# Mutating a nanobody against a bS18 alanine N-acetyltransferase

A helical leucine stood out at this site, with side chains from every CDR of the starting nanobody gathered around it. It belonged to the target, the [ribosomal protein bS18]-alanine N-acetyltransferase of a Nitrosomonadales bacterium. All structures and outcomes here were predicted by a model, and none was measured.

Target sequence: MGDIEKIASIEANCHISPWTKKNFLDSMSSENTFQVLKNDELIIGYYVASFAADECELLNITIKRDSQGKGFGKIALDHLINYCLKRETLNLFLEVRSSNKNAILLYENKGFNEVGIRPNYYKTSNGKEDAILMALSL

Starting nanobody: QVQLVESGGGLVQAGGSLRLSCAASGFTDEILLMAWYRQAPGKEREWVAAIRTKSGSTKYADSVKGRFTISRDNAKNTVYLQMNSLKPEDTAVYYCYVHSGGGYWGQGTQVTVSA

The two are predicted to dock like this:
């Protein structure tokens, strides 16, 4: 909770269309789950997921740039999947930029399958790109 | 060391049956989910069926409902997939998946269904 300033800074550095502080605060005050990943007391990443009935949606998962490539995304995702399994969640959904090949590979390796596309959903520096919708059956 | 050992694949004529098994060993975390996936040549790997280890709840892809049954031997940490009324479109490599703190994949077993 008191780490919102650090989280907002990481978010701005990692994303083309970053969440605002208000978006993070709103997610904390709801029935969402908001988990912070720390290494030696330093924030290295976080995720936000929402739950409705038997469904979960991963809304944001972020690893600090200088901590990427070290398996922390896998750890954060595994933590969410474990949490979903303990809650009896039936499906976990997410949306990902079509250009984000590393995240797509991670999700595929965790058993997610593509279930749809939202054309021209995300902004890029010179236009728009598709969102790939992925689902994990639990 | 974690091991997933799949068996039971083979060649069968359409309408036939096969039973796959996957023996899980070496896990230190609680196994929460065991599942089967399959991948046909040139296609994306797809989920087939899953079983929750605590409740015993099962779930199936629409394409296999009524034909496939997932089950588990509690004493041996072994998951089975009974595949009945097999069709040529069921031809694929079948992979065991276990979620236990993290996700683990078996090496796959080939199922080939001839017309």

Numbering is sequential along each chain, with no antibody scheme applied. That leucine was target L85, contacted by binder L32, L33, R52 and H99. Binder framework residues Y37, R45, W47 and W105 met a patch comprising target E108, N109, G111, N113 and S137. Each variant was made from the best design so far.

## R52V

The predicted outcome of R52V in CDR2 was a large loss of binding. Arginine had rested against target L85 and hydrogen-bonded to the backbone of L85 and T89. A valine side chain cannot make those bonds, which may explain why the variant had no reliable placement.

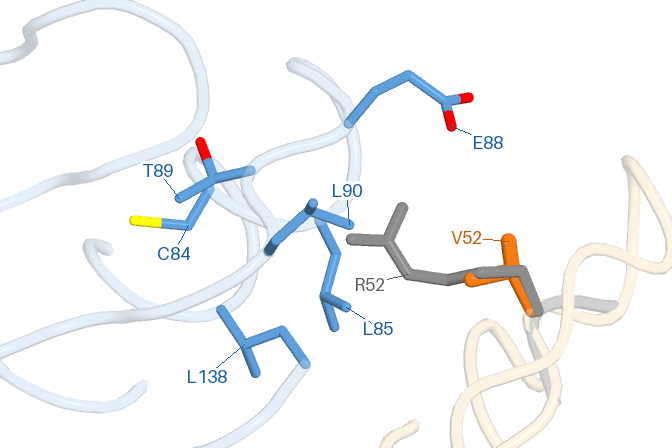
R52V overlaid on the earlier pose, with the old side chain gray, the new one orange and target residues including L85 and T89 blue. The close-ups each come from a single predicted structure, whose polar contacts are dashed; the discussion ignores those that don't recur across predictions.

## L33V

Variant L33V in CDR1 showed a steep drop in computed affinity. Leucine had packed against target L85, and with valine the binding mode became uncertain. The shorter, beta-branched side chain probably lacked the reach.

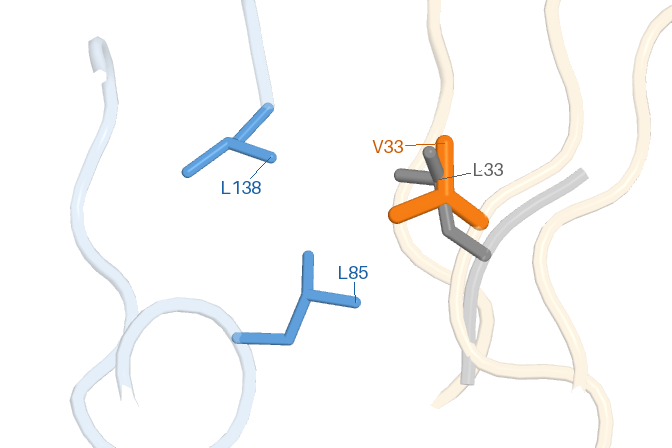
L33V beside target L85 and L138.

## L32Y

With L32Y in CDR1, the nanobody was predicted to bind far more loosely. This leucine had also leaned on target L85. No convincing complex emerged with tyrosine, whose ring may have been too bulky.

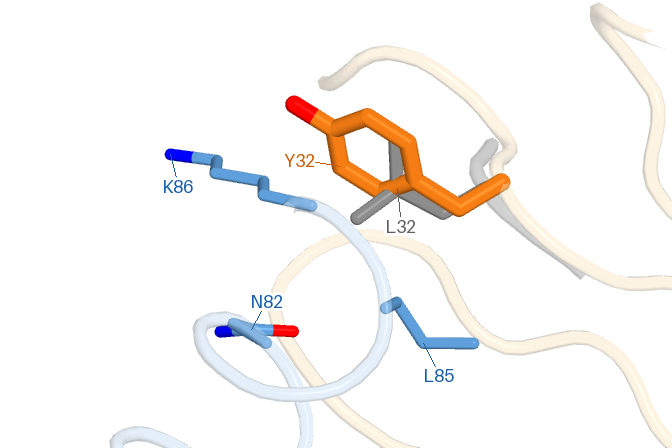
L32Y near target N82, L85 and K86.

## G101L

Modelled affinity fell sharply with G101L in CDR3. Glycine's backbone had hydrogen-bonded to target N82, whereas the variant could not be placed with confidence. A side chain might have crowded or reshaped the loop.

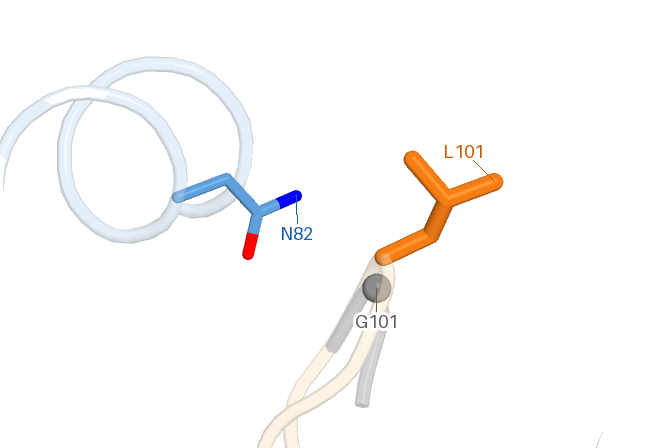
G101L beside target N82.

## G103D

The computed result of G103D in CDR3 was a major loss of binding. Glycine had only grazed target D78 and K110, and aspartate gave no dependable pose. Repulsion from D78 was one plausible cause.

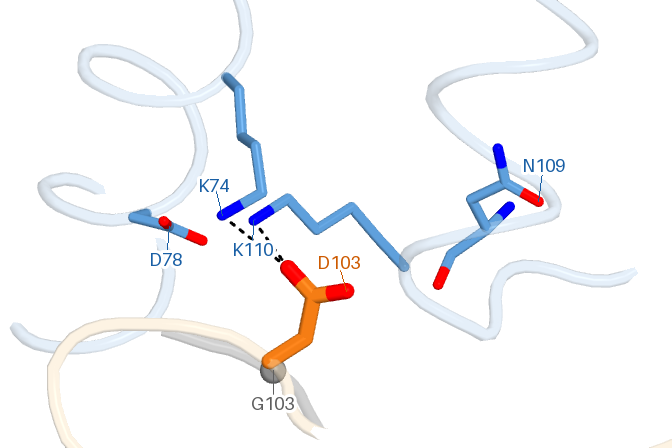
G103D with target K74, D78, N109 and K110.

## K59W

Variant K59W in CDR2 brought a large loss in predicted affinity. Lysine had hydrogen-bonded to target N91 and the backbone of L90. Tryptophan left the docking unresolved, perhaps because a rigid ring could not stand in for a flexible, charged donor.

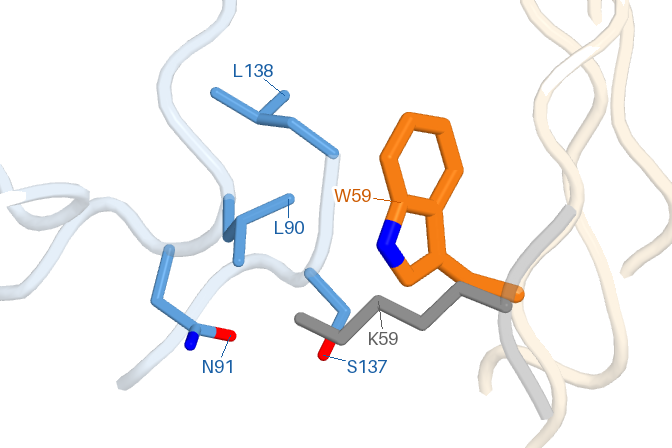
K59W near target L90, N91 and L138.

## G101P

G101P was expected to make binding much weaker. The CDR3 backbone bond to target N82 gave way to an uncertain arrangement. Proline has no amide hydrogen and restricts backbone angles, and either could have mattered.

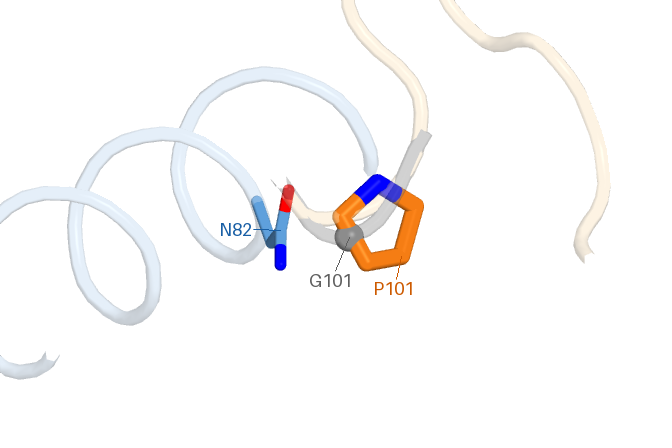
G101P beside target N82.

## R52K

Predicted affinity decreased with R52K, though less than with valine. Lysine kept the charge in CDR2 but yielded no trustworthy complex. The backbone bonds to target L85 and T89 seemed to depend on arginine's broad guanidinium group.

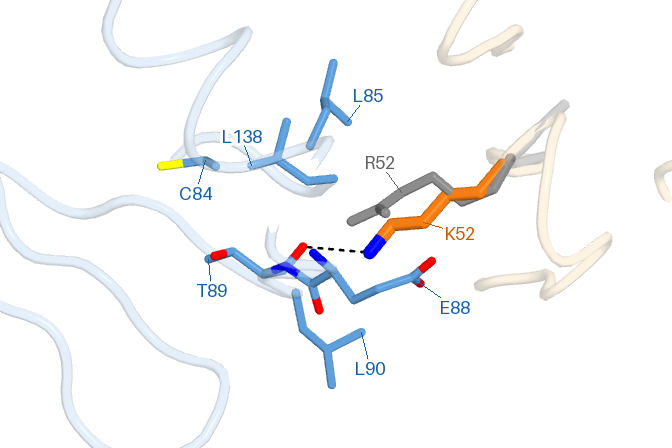
R52K among target L85, E88 and T89.

## L32F

The modelled outcome of L32F was a large loss of binding. Leucine's contact with target L85 was replaced by no clear binding mode. Since tyrosine had behaved alike at this CDR1 position, the ring looked a likelier problem than the hydroxyl.

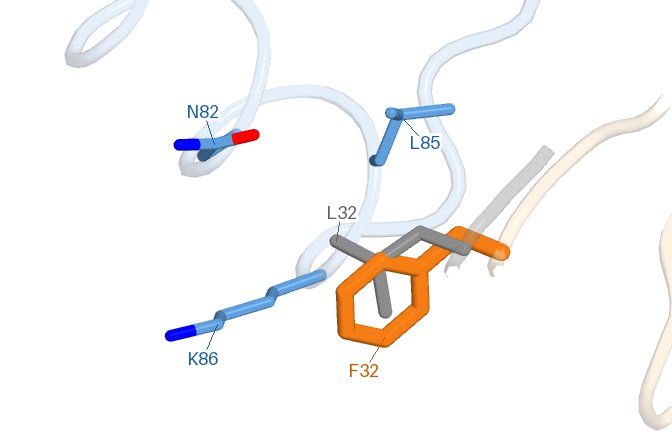
L32F near target N82, L85 and K86.

## K59R

Variant K59R gained predicted affinity and became the best design so far. Arginine kept lysine's bonds to target L90 and N91, packed against L90 and reached the backbone of L138. Its extra length and donors probably suited these backbone oxygens. Elsewhere, binder E44 gained a hydrogen bond to target N113, while binder W47 lost its backbone bond to that residue.

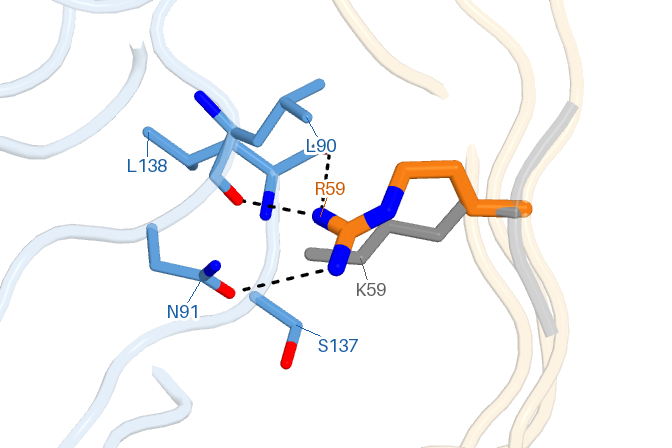
K59R near target L90, N91 and L138.

## G102T

Adding G102T in CDR3 made the binder tighter in prediction, and it was carried forward with K59R. Glycine had merely brushed target D78, whereas threonine hydrogen-bonded to K74, D78 and K110. A hydroxyl can both donate and accept, which likely suited this patch of mixed charge.

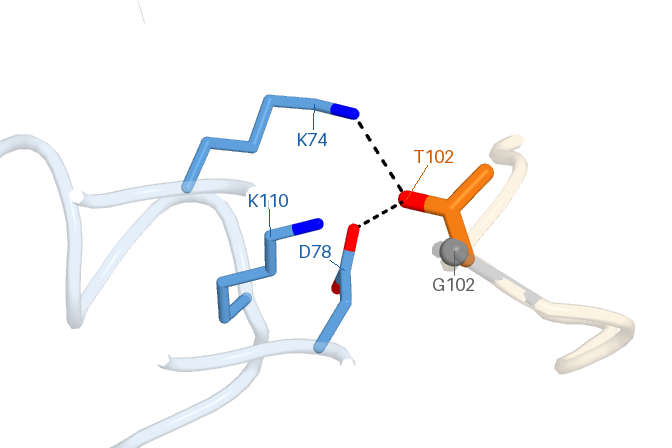
G102T with target K74, D78 and K110.

## L32A

Computed affinity was roughly maintained with L32A, which was not kept. Leucine had by then packed against target L85 and K86, while alanine scarcely reached L85. Neighbouring binder L33 shifted its packing from target L85 to L138. Position 32 apparently tolerated lost bulk better than added bulk, although the aromatics had been tried on an earlier design.

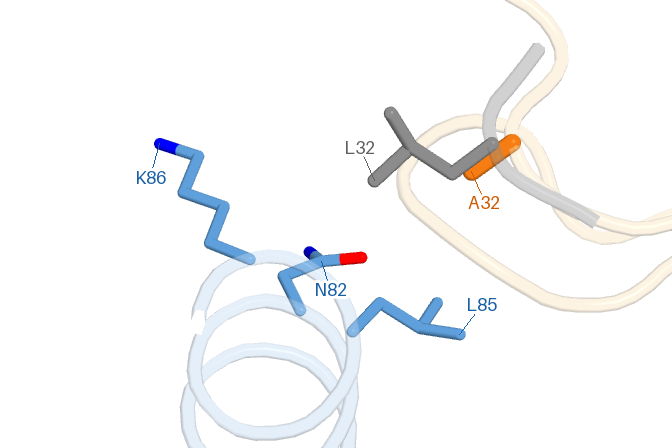
L32A near target N82, L85 and K86.

## T102H

The predicted effect of T102H was a loss of binding, so threonine stayed. Histidine bonded to and lay against target D78 but gave up the bonds to K74 and K110. The compact hydroxyl seemed better at bridging the acid and the lysines.

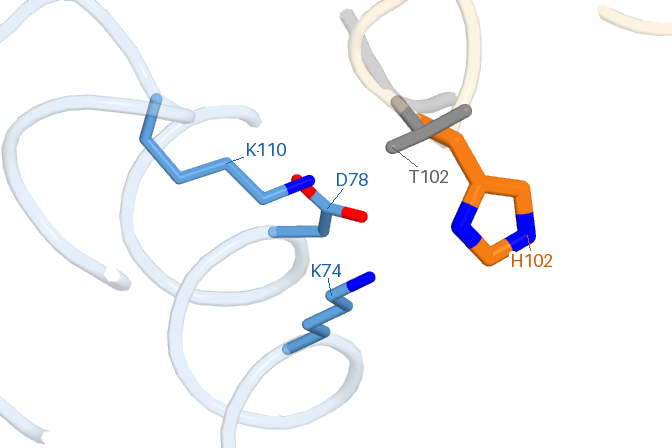
T102H with target K74, D78 and K110.

## G101Y

Variant G101Y lost modelled affinity and was dropped. The backbone bond to target N82 survived, so the contacts did not explain the decline. Together with leucine and proline, it suggested that the loop preferred glycine's small size or flexibility.

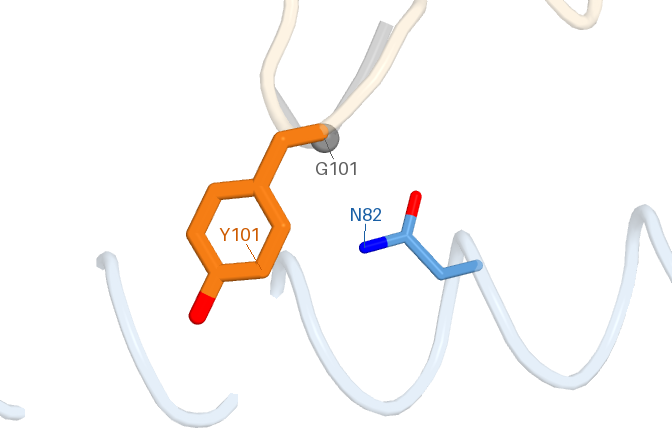
G101Y beside target N82.

## R52P

R52P was predicted to bind far more weakly than the best design so far. Proline removed the side chain that had engaged target L85 and T89, and no credible placement remained. It may also have distorted CDR2.

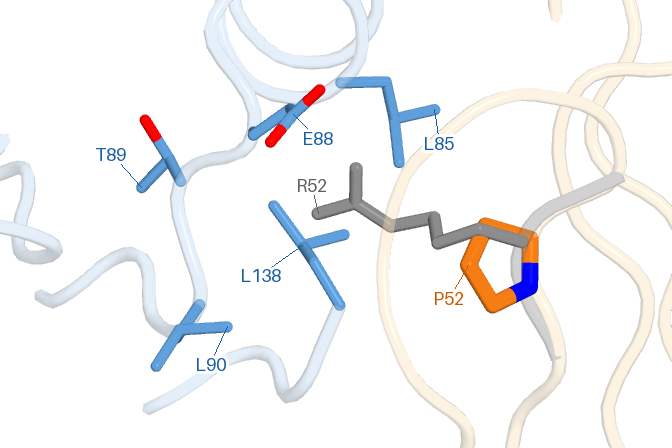
R52P overlaid on the earlier pose, near target L85, E88 and T89.

## G103S

Expected affinity increased with G103S, and the mutation was kept. Where glycine had made only glancing contact, serine settled against target K110. Binder Y97 gained a hydrogen bond to the backbone of K110, and binder L33 and R52 picked up packing with target L138. A small, neutral side chain may have seated CDR3 better without the charge that aspartate had brought.

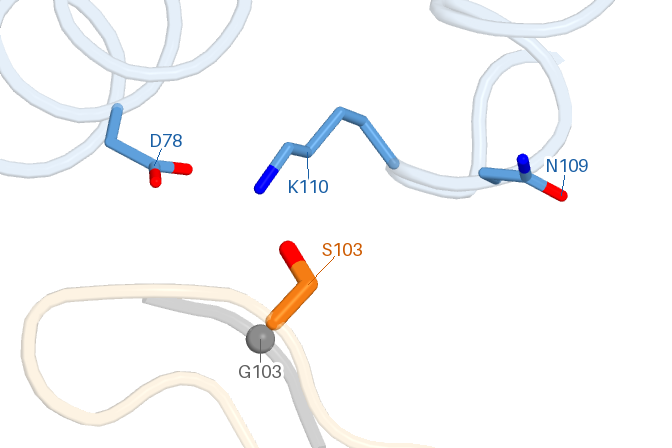
G103S with target D78, N109 and K110.

## R59G

The computed outcome of R59G was weaker binding, so arginine stayed. Glycine made no lasting contact, forfeiting the bonds to target L90, N91 and L138. Binder R52 gained a salt bridge to target E88, which apparently did not compensate.

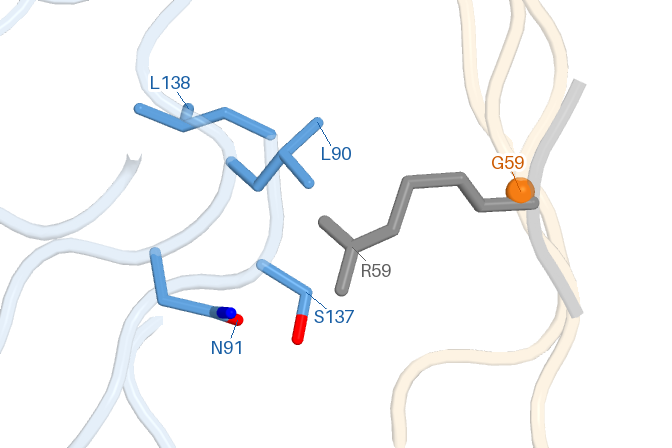
R59G near target L90, N91 and L138.

## The final design: K59R, G102T and G103S

The best design overall combined K59R, G102T and G103S. It had a confidently modelled interface and was predicted to bind far better than the starting nanobody.

Final sequence: QVQLVESGGGLVQAGGSLRLSCAASGFTDEILLMAWYRQAPGKEREWVAAIRTKSGSTRYADSVKGRFTISRDNAKNTVYLQMNSLKPEDTAVYYCYVHSGTSYWGQGTQVTVSA

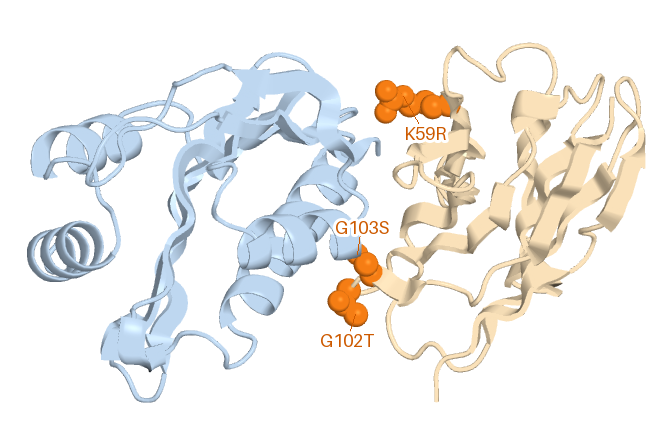
The final complex, with the target pale blue, the binder pale orange and the K59R, G102T and G103S side chains as orange spheres.

## What this target wants from a binder

The predictions favored hydrophobic cover over target L85, flanked by long hydrogen-bond donors reaching the target's backbone. On the binder, that meant leucine at 33 and arginine at both 52 and 59. Lysine fell short at each arginine position, so charge alone seemed insufficient. Binder H99 and the framework contacts around target G111 and N113 also formed part of the final interface, but were never mutated.

In CDR3, the predictions favored glycine at 101 and small hydroxyl-bearing residues facing target D78 and K110: threonine at 102 and serine at 103. They argued against aromatics at 32, valine at 33, tryptophan or glycine at 59, histidine at 102, aspartate at 103, and every replacement tried for R52 or G101.